Student: The target is an N-acetyltransferase domain-containing protein.

Target sequence: MGWVLEGPVLEGALVRLEPLAHRHAADLAVAAEEDRGTYEFTWVPRADEVGRYVDEQLERAASGRLAPYAQISLATGRAVGATSYWEPRCWRSDDRLDAVEIGFTWLAASAQGTGINAEAKLLLFRNAFETWAVSRVDLKTDARNTRSRAAIQSVGAHYEGTLRNWSRSWAPGEEGRLRDSAIFSITAAEWPERRAHLEQRVARLAGRSQVGATGEG

Starting binder: DEEIKARIRGMSLDELFDYLERAIEDAAASEDEGTEEARRNRLLSPGLFAFLVKETARRAKEARAAAGQ

A model of the two together, with the target as the first chain:
């Protein structure tokens, strides 16, 4: 039968990751429409699509192959984006989760650069490596998405290569087409060192976020 | 439509989020019922829904700016 992903609630200093539910839909509708300038390559629902978006992600979750989260800003108490585990791989046995992907990630523009993404990744990596004991966590993004690639590298993930025609494109005008995907990973052997670095990054961003949480500049 | 927009403009930020939540829930419930008339009677028009979302986003942004000092 394979591994069934069931994502626990994960909480840090800046962000709480709650299993996605319909109660998050209004927050996500507002978050998605705040400023869409950075979503050229990412599936982010329009406000009038959020209900269907939640339904689709919960349908994937019912199959056990996705653990979708709302990302809750602790500064405001509102959902400001989404992220997920998905693509569980049990190469060695059905009872052992060997690898998982983090994906379906987006944040409202106001939540970008605040430390929320870095802390969300810390929480997700820590649970995956230390509780689920995976050997690998991977991430992918459209190869053209330089912003997402930089964000993935900033949390310590290693670039493994670009796969051609790998995954659907979300770019406007490319409906029904495939994209090239840049693939990144962290392995269990690397995780202790990468955790320390990511903790320092979160602490630095939390200091700035605490001072300028709403743009004190 | 202008009457509903006036109500929206008069709501607090929390009321706006609550109203938006109900509008999303009502849209989902109307799809299950399947009648065009029931859908129209419970749903905000596409224009009013967009207005509600934009007003909520604008006020949320203002609230963040005020709190950030």
């Amino acid at each position: 039968m394979g591994w069934v992903l069931e994502g626990p609630v994960l909480e840090g200093a800046l962000v709480r990751l709650e299993p996605l539910a319909h109660r998050h839909a209004a927050d996500l509708a507002v978050a998605a429409e705040e400023d869409r300038g950075t979503y050229e390559f990412t599936w982010v629902p329009r406000a009038d699509e959020v209900g269907r978006y939640v339904d689709e992600q919960l349908e994937r979750a019912a199959s056990g192959r996705l653990a979708p989260y709302a990302q809750i800003s602790l500064a405001t108490g509102r959902a400001v984006g989404a992220t997920s585990y998905w693509e569980p791989r049990c190469w060695r046995s059905d009872d052992r989760l060997d690898a998982v992907e983090i994906g379906f990630t987006w944040l409202a523009a106001s939540a970008q650069g605040t430390g929320i993404n870095a802390e969300a990744k810390l929480l997700l990596f820590r649970n995956a490596f230390e509780t689920w004991a995976v050997s690998r966590v991977d991430l992918k993004t459209d190869a053209r998405n330089t912003r997402s690639r930089a964000a993935i590298q900033s949390v310590g993930a290693h670039y493994e290569g670009t796969l051609r025609n790998w995954s659907r494109s979300w770019a406007p005008g490319e409906e029904g087409r495939l994209r090239d995907s840049a693939i990144f990973s962290i392995t269990a052997a690397e995780w202790p060192e990468r955790r320390a670095h990511l903790e320092q990054r979160v602490a630095r961003l939390a200091g700035r976020s605490q001072v300028g949480a709403t743009g004190e500049g | 439509d202008e009457e509903i927009k006036a109500r929206i403009r008069g709501m607090s930020l929390d009321e706006l989020f609550d109203y938006l939540e109900r509008a999303i829930e009502d849209a989902a419930a109307s799809e299950d019922e399947g009648t065009e008339e029931a859908r129209r009677n419970r749903l905000l028009s596409p224009g009013l829904f967009a207005f509600l979302v934009k007003e909520t986003a604008r006020r949320a942004k203002e609230a963040r700016a005020a709190a950030g000092q």

All structures and binding effects here are computed, not measured.

Is a variant changing the binder's Ala57 to His and Gln69 to Arg predicted to lose affinity?

Tutor: Yes, a great deal. Ala57, on helix 4, only grazes target Val30, and the terminal Gln69 brushes target Thr214 and Glu216. The variant has no reliable bound structure, so contacts cannot explain the loss. The starting binder remains the parent, the best design so far.

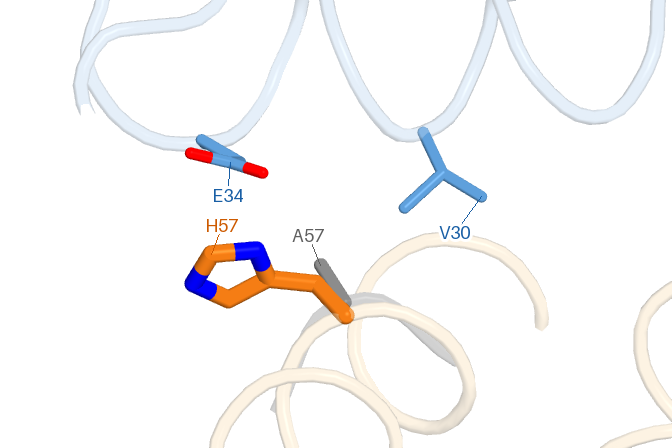
Ala57 to His near target Val30 and Glu34, with the old side chain gray, the new one orange and target residues blue. The close-ups each come from a single predicted structure, whose polar contacts are dashed; some don't hold up in repeat predictions, and the text doesn't count them.

Student: Is Ile24 to Tyr predicted to strengthen or weaken binding?

Tutor: Neither; predicted binding stays about the same. Ile24, on helix 2, rests against target Ala25 and Ala26. Tyrosine keeps both contacts, reaches target Ala29 and hydrogen-bonds to the backbone of target Ala47. The ring seems to fit without adding a net benefit, so the parent keeps isoleucine.

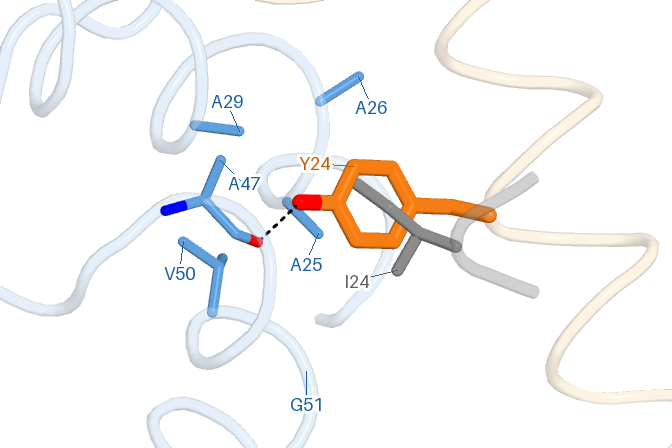
Ile24 to Tyr beside target Ala25, Ala26, Ala29 and Ala47.

Student: Does Leu20 to Arg, together with Ile24 to Tyr, strengthen the binder's modelled hold?

Tutor: No, predicted binding gets weaker, and the binder's placement becomes uncertain. Leu20, on helix 2, lies against target Ala26. Since Tyr24 alone is tolerated, arginine is the likely cause, perhaps because its charge suits that nonpolar contact poorly.

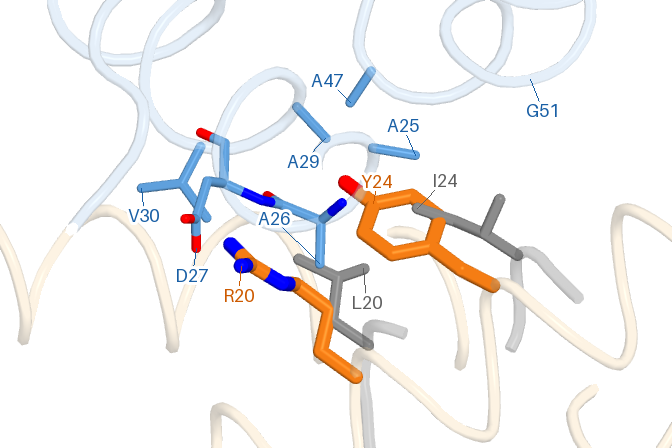
Leu20 to Arg and Ile24 to Tyr, overlaid on the parent's pose near target Ala25 and Ala26.

Student: How would you classify the effect of Leu20 to Pro with Ala57 to Tyr?

Tutor: Predicted binding is greatly decreased, with no convincing complex. Proline may distort helix 2 where it meets target Ala26, and tyrosine may crowd target Val30, but their effects cannot be separated.

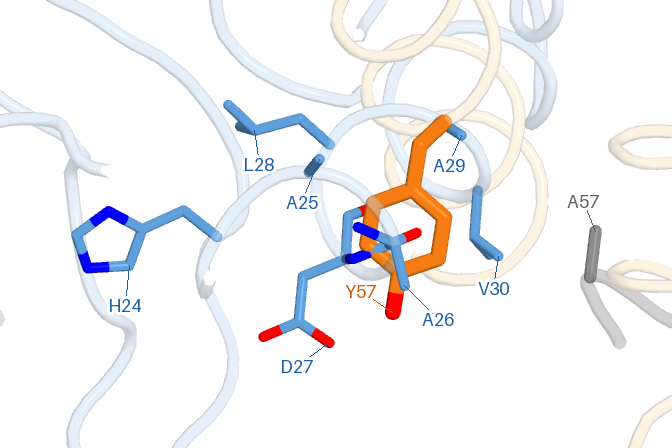
Ala57 to Tyr, overlaid on the parent's pose near target Ala26, Asp27 and Val30.

Student: Does the Glu21 to Asn variant lose predicted affinity?

Tutor: No, it is predicted to gain a lot. Glu21, on helix 2, only skims target Arg23 and Ala26. Asparagine settles against Ala26 and hydrogen-bonds to its backbone, suggesting that a short, neutral amide fits better than a longer acid. Elsewhere, binder Glu31 gains a salt bridge with target Arg52. This variant becomes the parent.

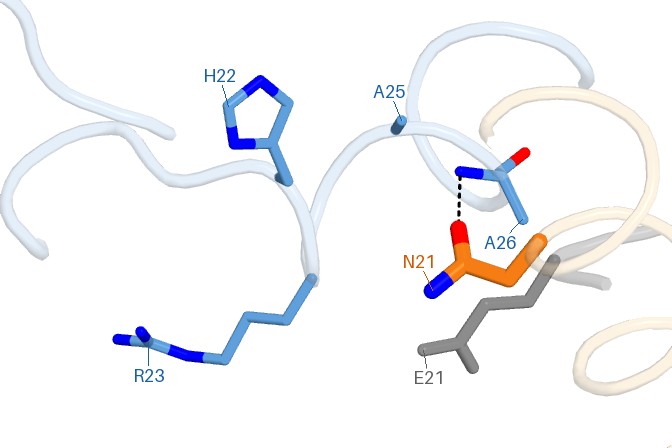
Glu21 to Asn beside target His22, Arg23, Ala25 and Ala26.

Student: On that parent, should Ile24 to Val strengthen or weaken binding?

Tutor: It is predicted to weaken it sharply. Ile24 now nestles against target Ala25, Ala26 and Val50, whereas valine, one carbon smaller, makes only glancing contact with target Ala25, Ala29 and Gly51. Binder Ala28 gains contact with Gly51, but that apparently cannot replace the lost packing.

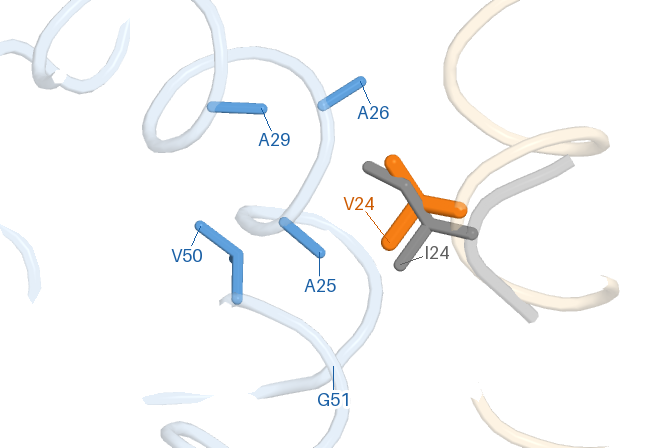
Ile24 to Val among target Ala25, Ala26, Ala29, Val50 and Gly51.

Student: Do Phe17 to Trp, Ile24 to Asn and Phe49 to Tyr together tighten the hold?

Tutor: No, predicted binding gets far weaker, with no dependable docking. In the parent, Phe17 on helix 2 covers target Ala26, Asp27, Val30 and Arg78, while Phe49 on helix 4 meets target Ala47 and Asp48. Larger aromatics may fit badly, or polar Asn24 may be unsuited to its nonpolar patch.

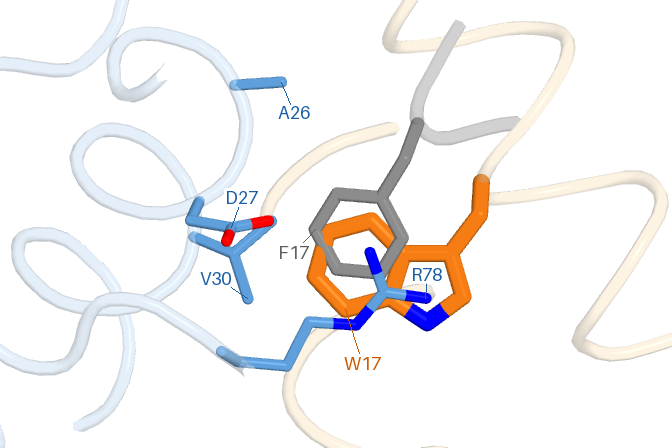
Phe17 to Trp beside target Ala26, Asp27, Val30 and Arg78.

Student: Is binding increased, decreased or unchanged by Asn21 to Gln, Phe49 to His and Arg64 to Gln?

Tutor: Greatly decreased, in the prediction. Gln21 still hydrogen-bonds to the target backbone, at His22 and Ala26. But His49 lets go of target Ala47 and Asp48, and Gln64, on helix 4, loses the salt bridge to target Glu34, though it hydrogen-bonds to target Ser110. The helix 4 losses are a plausible cause, but neither is isolated.

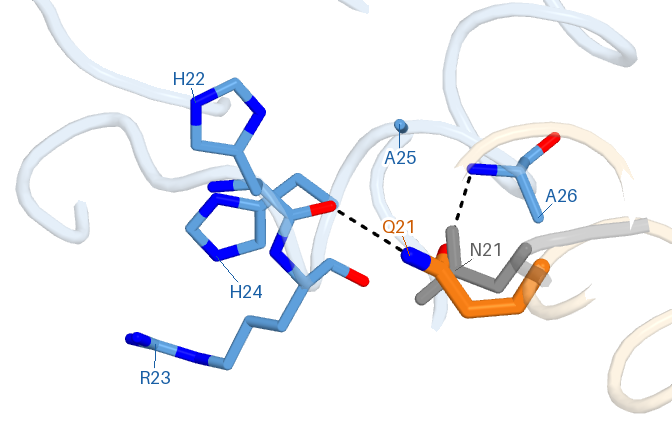
Asn21 to Gln beside target His22, Arg23 and Ala26.

Student: Is the Ile24 to Asp variant expected to lose affinity?

Tutor: Yes, the predicted loss is large, and no clear binding arrangement emerges. Aspartate is short and charged, so it probably pays to shed water without replacing isoleucine's packing against target Ala25, Ala26 and Val50.

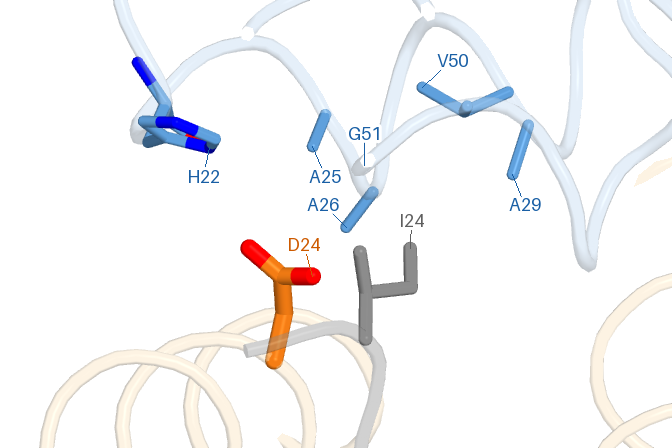
Ile24 to Asp near target Ala25, Ala26 and Val50.

Student: Would Asn21 to Tyr with Ile24 to Phe strengthen or weaken binding?

Tutor: The pair is predicted to weaken it. Tyr21 trades the backbone hydrogen bond at target Ala26 for bonds to target Asp27 and Arg78, while Phe24 contacts target Ala25, Ala26 and Ala29. The binder shifts, perhaps to fit both rings. Its Phe17 and Leu20 leave target Ala26, and its Glu31 loses the bridge to target Arg52.

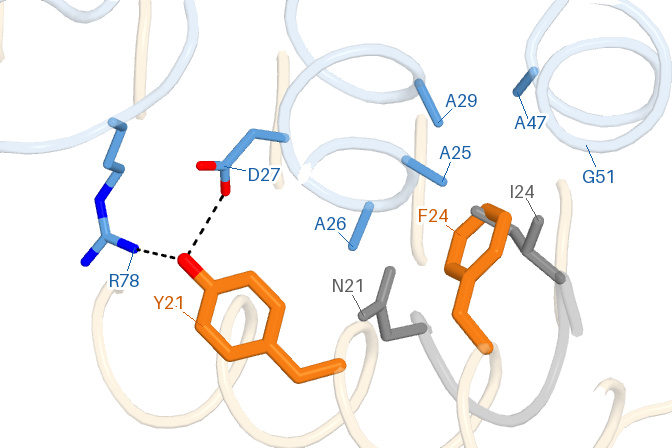
Asn21 to Tyr and Ile24 to Phe near target Ala25, Ala26, Asp27, Ala29 and Arg78.

Student: Does combining Leu20 to Ser, Ile24 to Phe and Thr56 to Tyr strengthen the hold?

Tutor: No, computed binding gets much weaker, and the binder cannot be placed reliably. Serine offers target Ala26 less nonpolar surface, and the rings may crowd the interface, including where Thr56 on helix 4 meets target Val30. Any of the three could contribute.

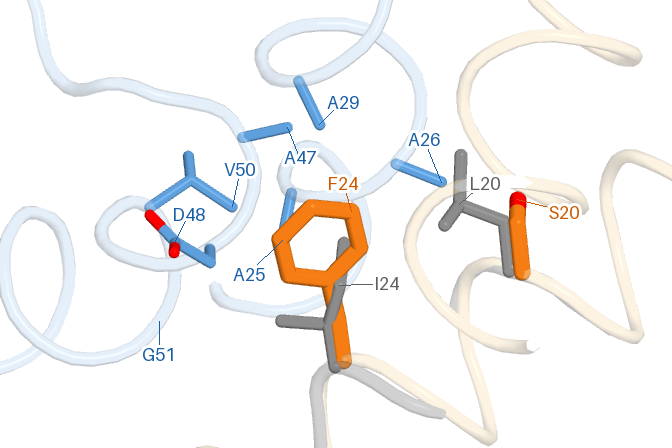
Leu20 to Ser and Ile24 to Phe, overlaid on the parent's pose near target Ala25, Ala26 and Val50.

Student: Classify the effect of Ala28 to Val with Ala60 to His.

Tutor: Predicted binding is increased. Ala28, on helix 2, only brushes target Asp55, whereas valine sits against target Gly51. On helix 4, Ala60 has no lasting contact, while histidine lightly reaches target Val30 and Arg78. Either may help fill a gap, although binder Val53 loses contact with target Glu33. Both changes enter the new parent.

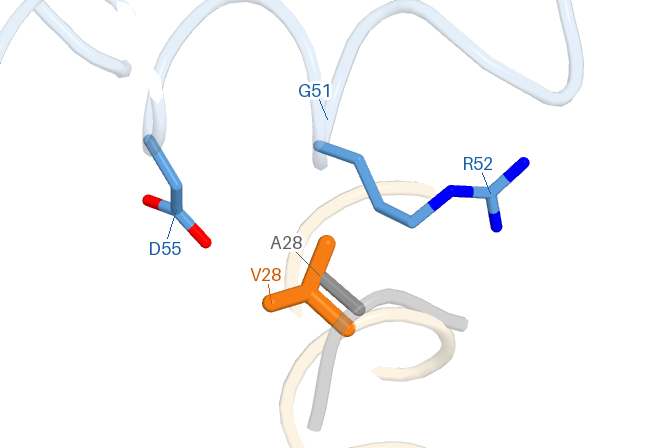
Ala28 to Val beside target Gly51, Arg52 and Asp55.

Student: Does a variant with Glu25 to Leu, Val28 to Ala and Asp32 to Arg lose affinity?

Tutor: No, it gains predicted affinity. Neither Glu25 nor Asp32, both on helix 2, holds a stable contact. Now Leu25 leans on target His22, and Arg32 forms a salt bridge with target Asp55, while the restored Ala28 still meets target Gly51. Binder Asn21 and Arg64 add hydrogen bonds to the target's Ala25 backbone and Ser110, respectively, and binder His60 settles onto target Val30. Added packing and better charge pairing may both help. This becomes the parent.

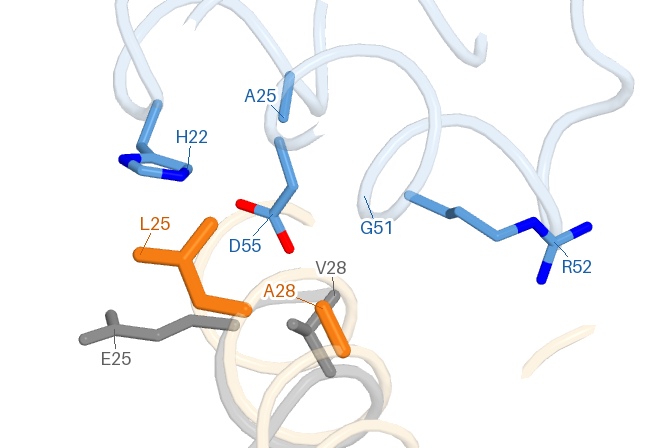
Glu25 to Leu and Val28 to Ala near target His22, Gly51 and Asp55.

Student: Are Asn21 to Ile, Phe49 to Met and Arg64 to Ala predicted to strengthen or weaken binding?

Tutor: They are predicted to weaken it severely. Ile21 touches target Arg23 and Ala25, but its side chain cannot make asparagine's hydrogen bonds to the target backbone at His22, Ala25 and Ala26. Met49 and Ala64 keep no consistent contact, and binder Ile24 slips off target Ala26. Binder Val53 regains target Glu33, apparently too little to compensate.

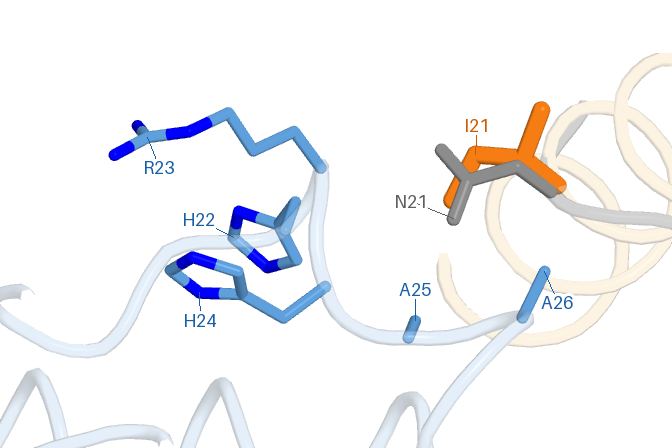
Asn21 to Ile beside target His22, Arg23, Ala25 and Ala26.

Student: Do Leu20 to Val, Glu31 to Gln and His60 to Ile strengthen the hold?

Tutor: No, predicted binding falls steeply. Val20 contacts target Ala26 and Val30, but neutral Gln31 loses the salt bridge to target Arg52, and Ile60 only skims target Val30 and Glu34. The binder shifts, gaining contacts with target Glu33 and Glu34, while its Asn21 loses hydrogen bonds and its Phe17 leaves target Ala26. No single change can be blamed.

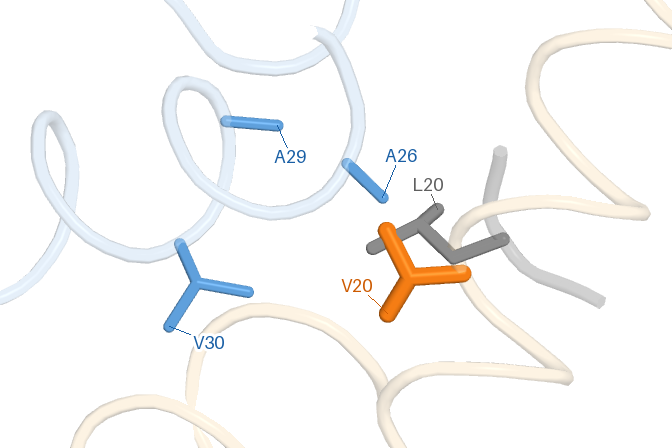
Leu20 to Val beside target Ala26, Ala29 and Val30.

Student: Which variant ranks best overall?

Tutor: The one carrying Glu21 to Asn, Glu25 to Leu, Asp32 to Arg and Ala60 to His. Its interface is confidently modelled, and its predicted binding is far better than the starting binder's.

Its sequence: DEEIKARIRGMSLDELFDYLNRAILDAAASEREGTEEARRNRLLSPGLFAFLVKETARRHKEARAAAGQ

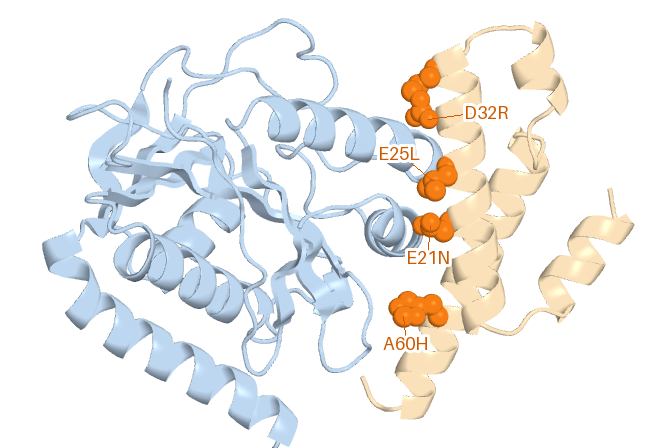
The final complex, with the target pale blue, the binder pale orange and side chains that differ from the start as orange spheres.

Student: What does this target want from a binder?

Tutor: The predictions favor nonpolar cover over target Ala25, Ala26 and Val30, supplied by binder Phe17, Leu20 and Ile24. Beside them, Asn21 offers a short amide to the target backbone, the only change shown to help on its own. Leu25, Ala28, Phe49, Val53, Thr56 and His60 extend the binder's packing. Around these, binder Asp14, Glu31, Arg32 and Arg64 pair with target Arg78, Arg52, Asp55 and Glu34, respectively, though no bridge is tested alone.

The predictions argue against shortening or charging binder position 24, where the larger tyrosine is merely tolerated. They also disfavor combinations that replace Leu20, Asn21 or Phe49, enlarge Ala57 or remove salt bridges.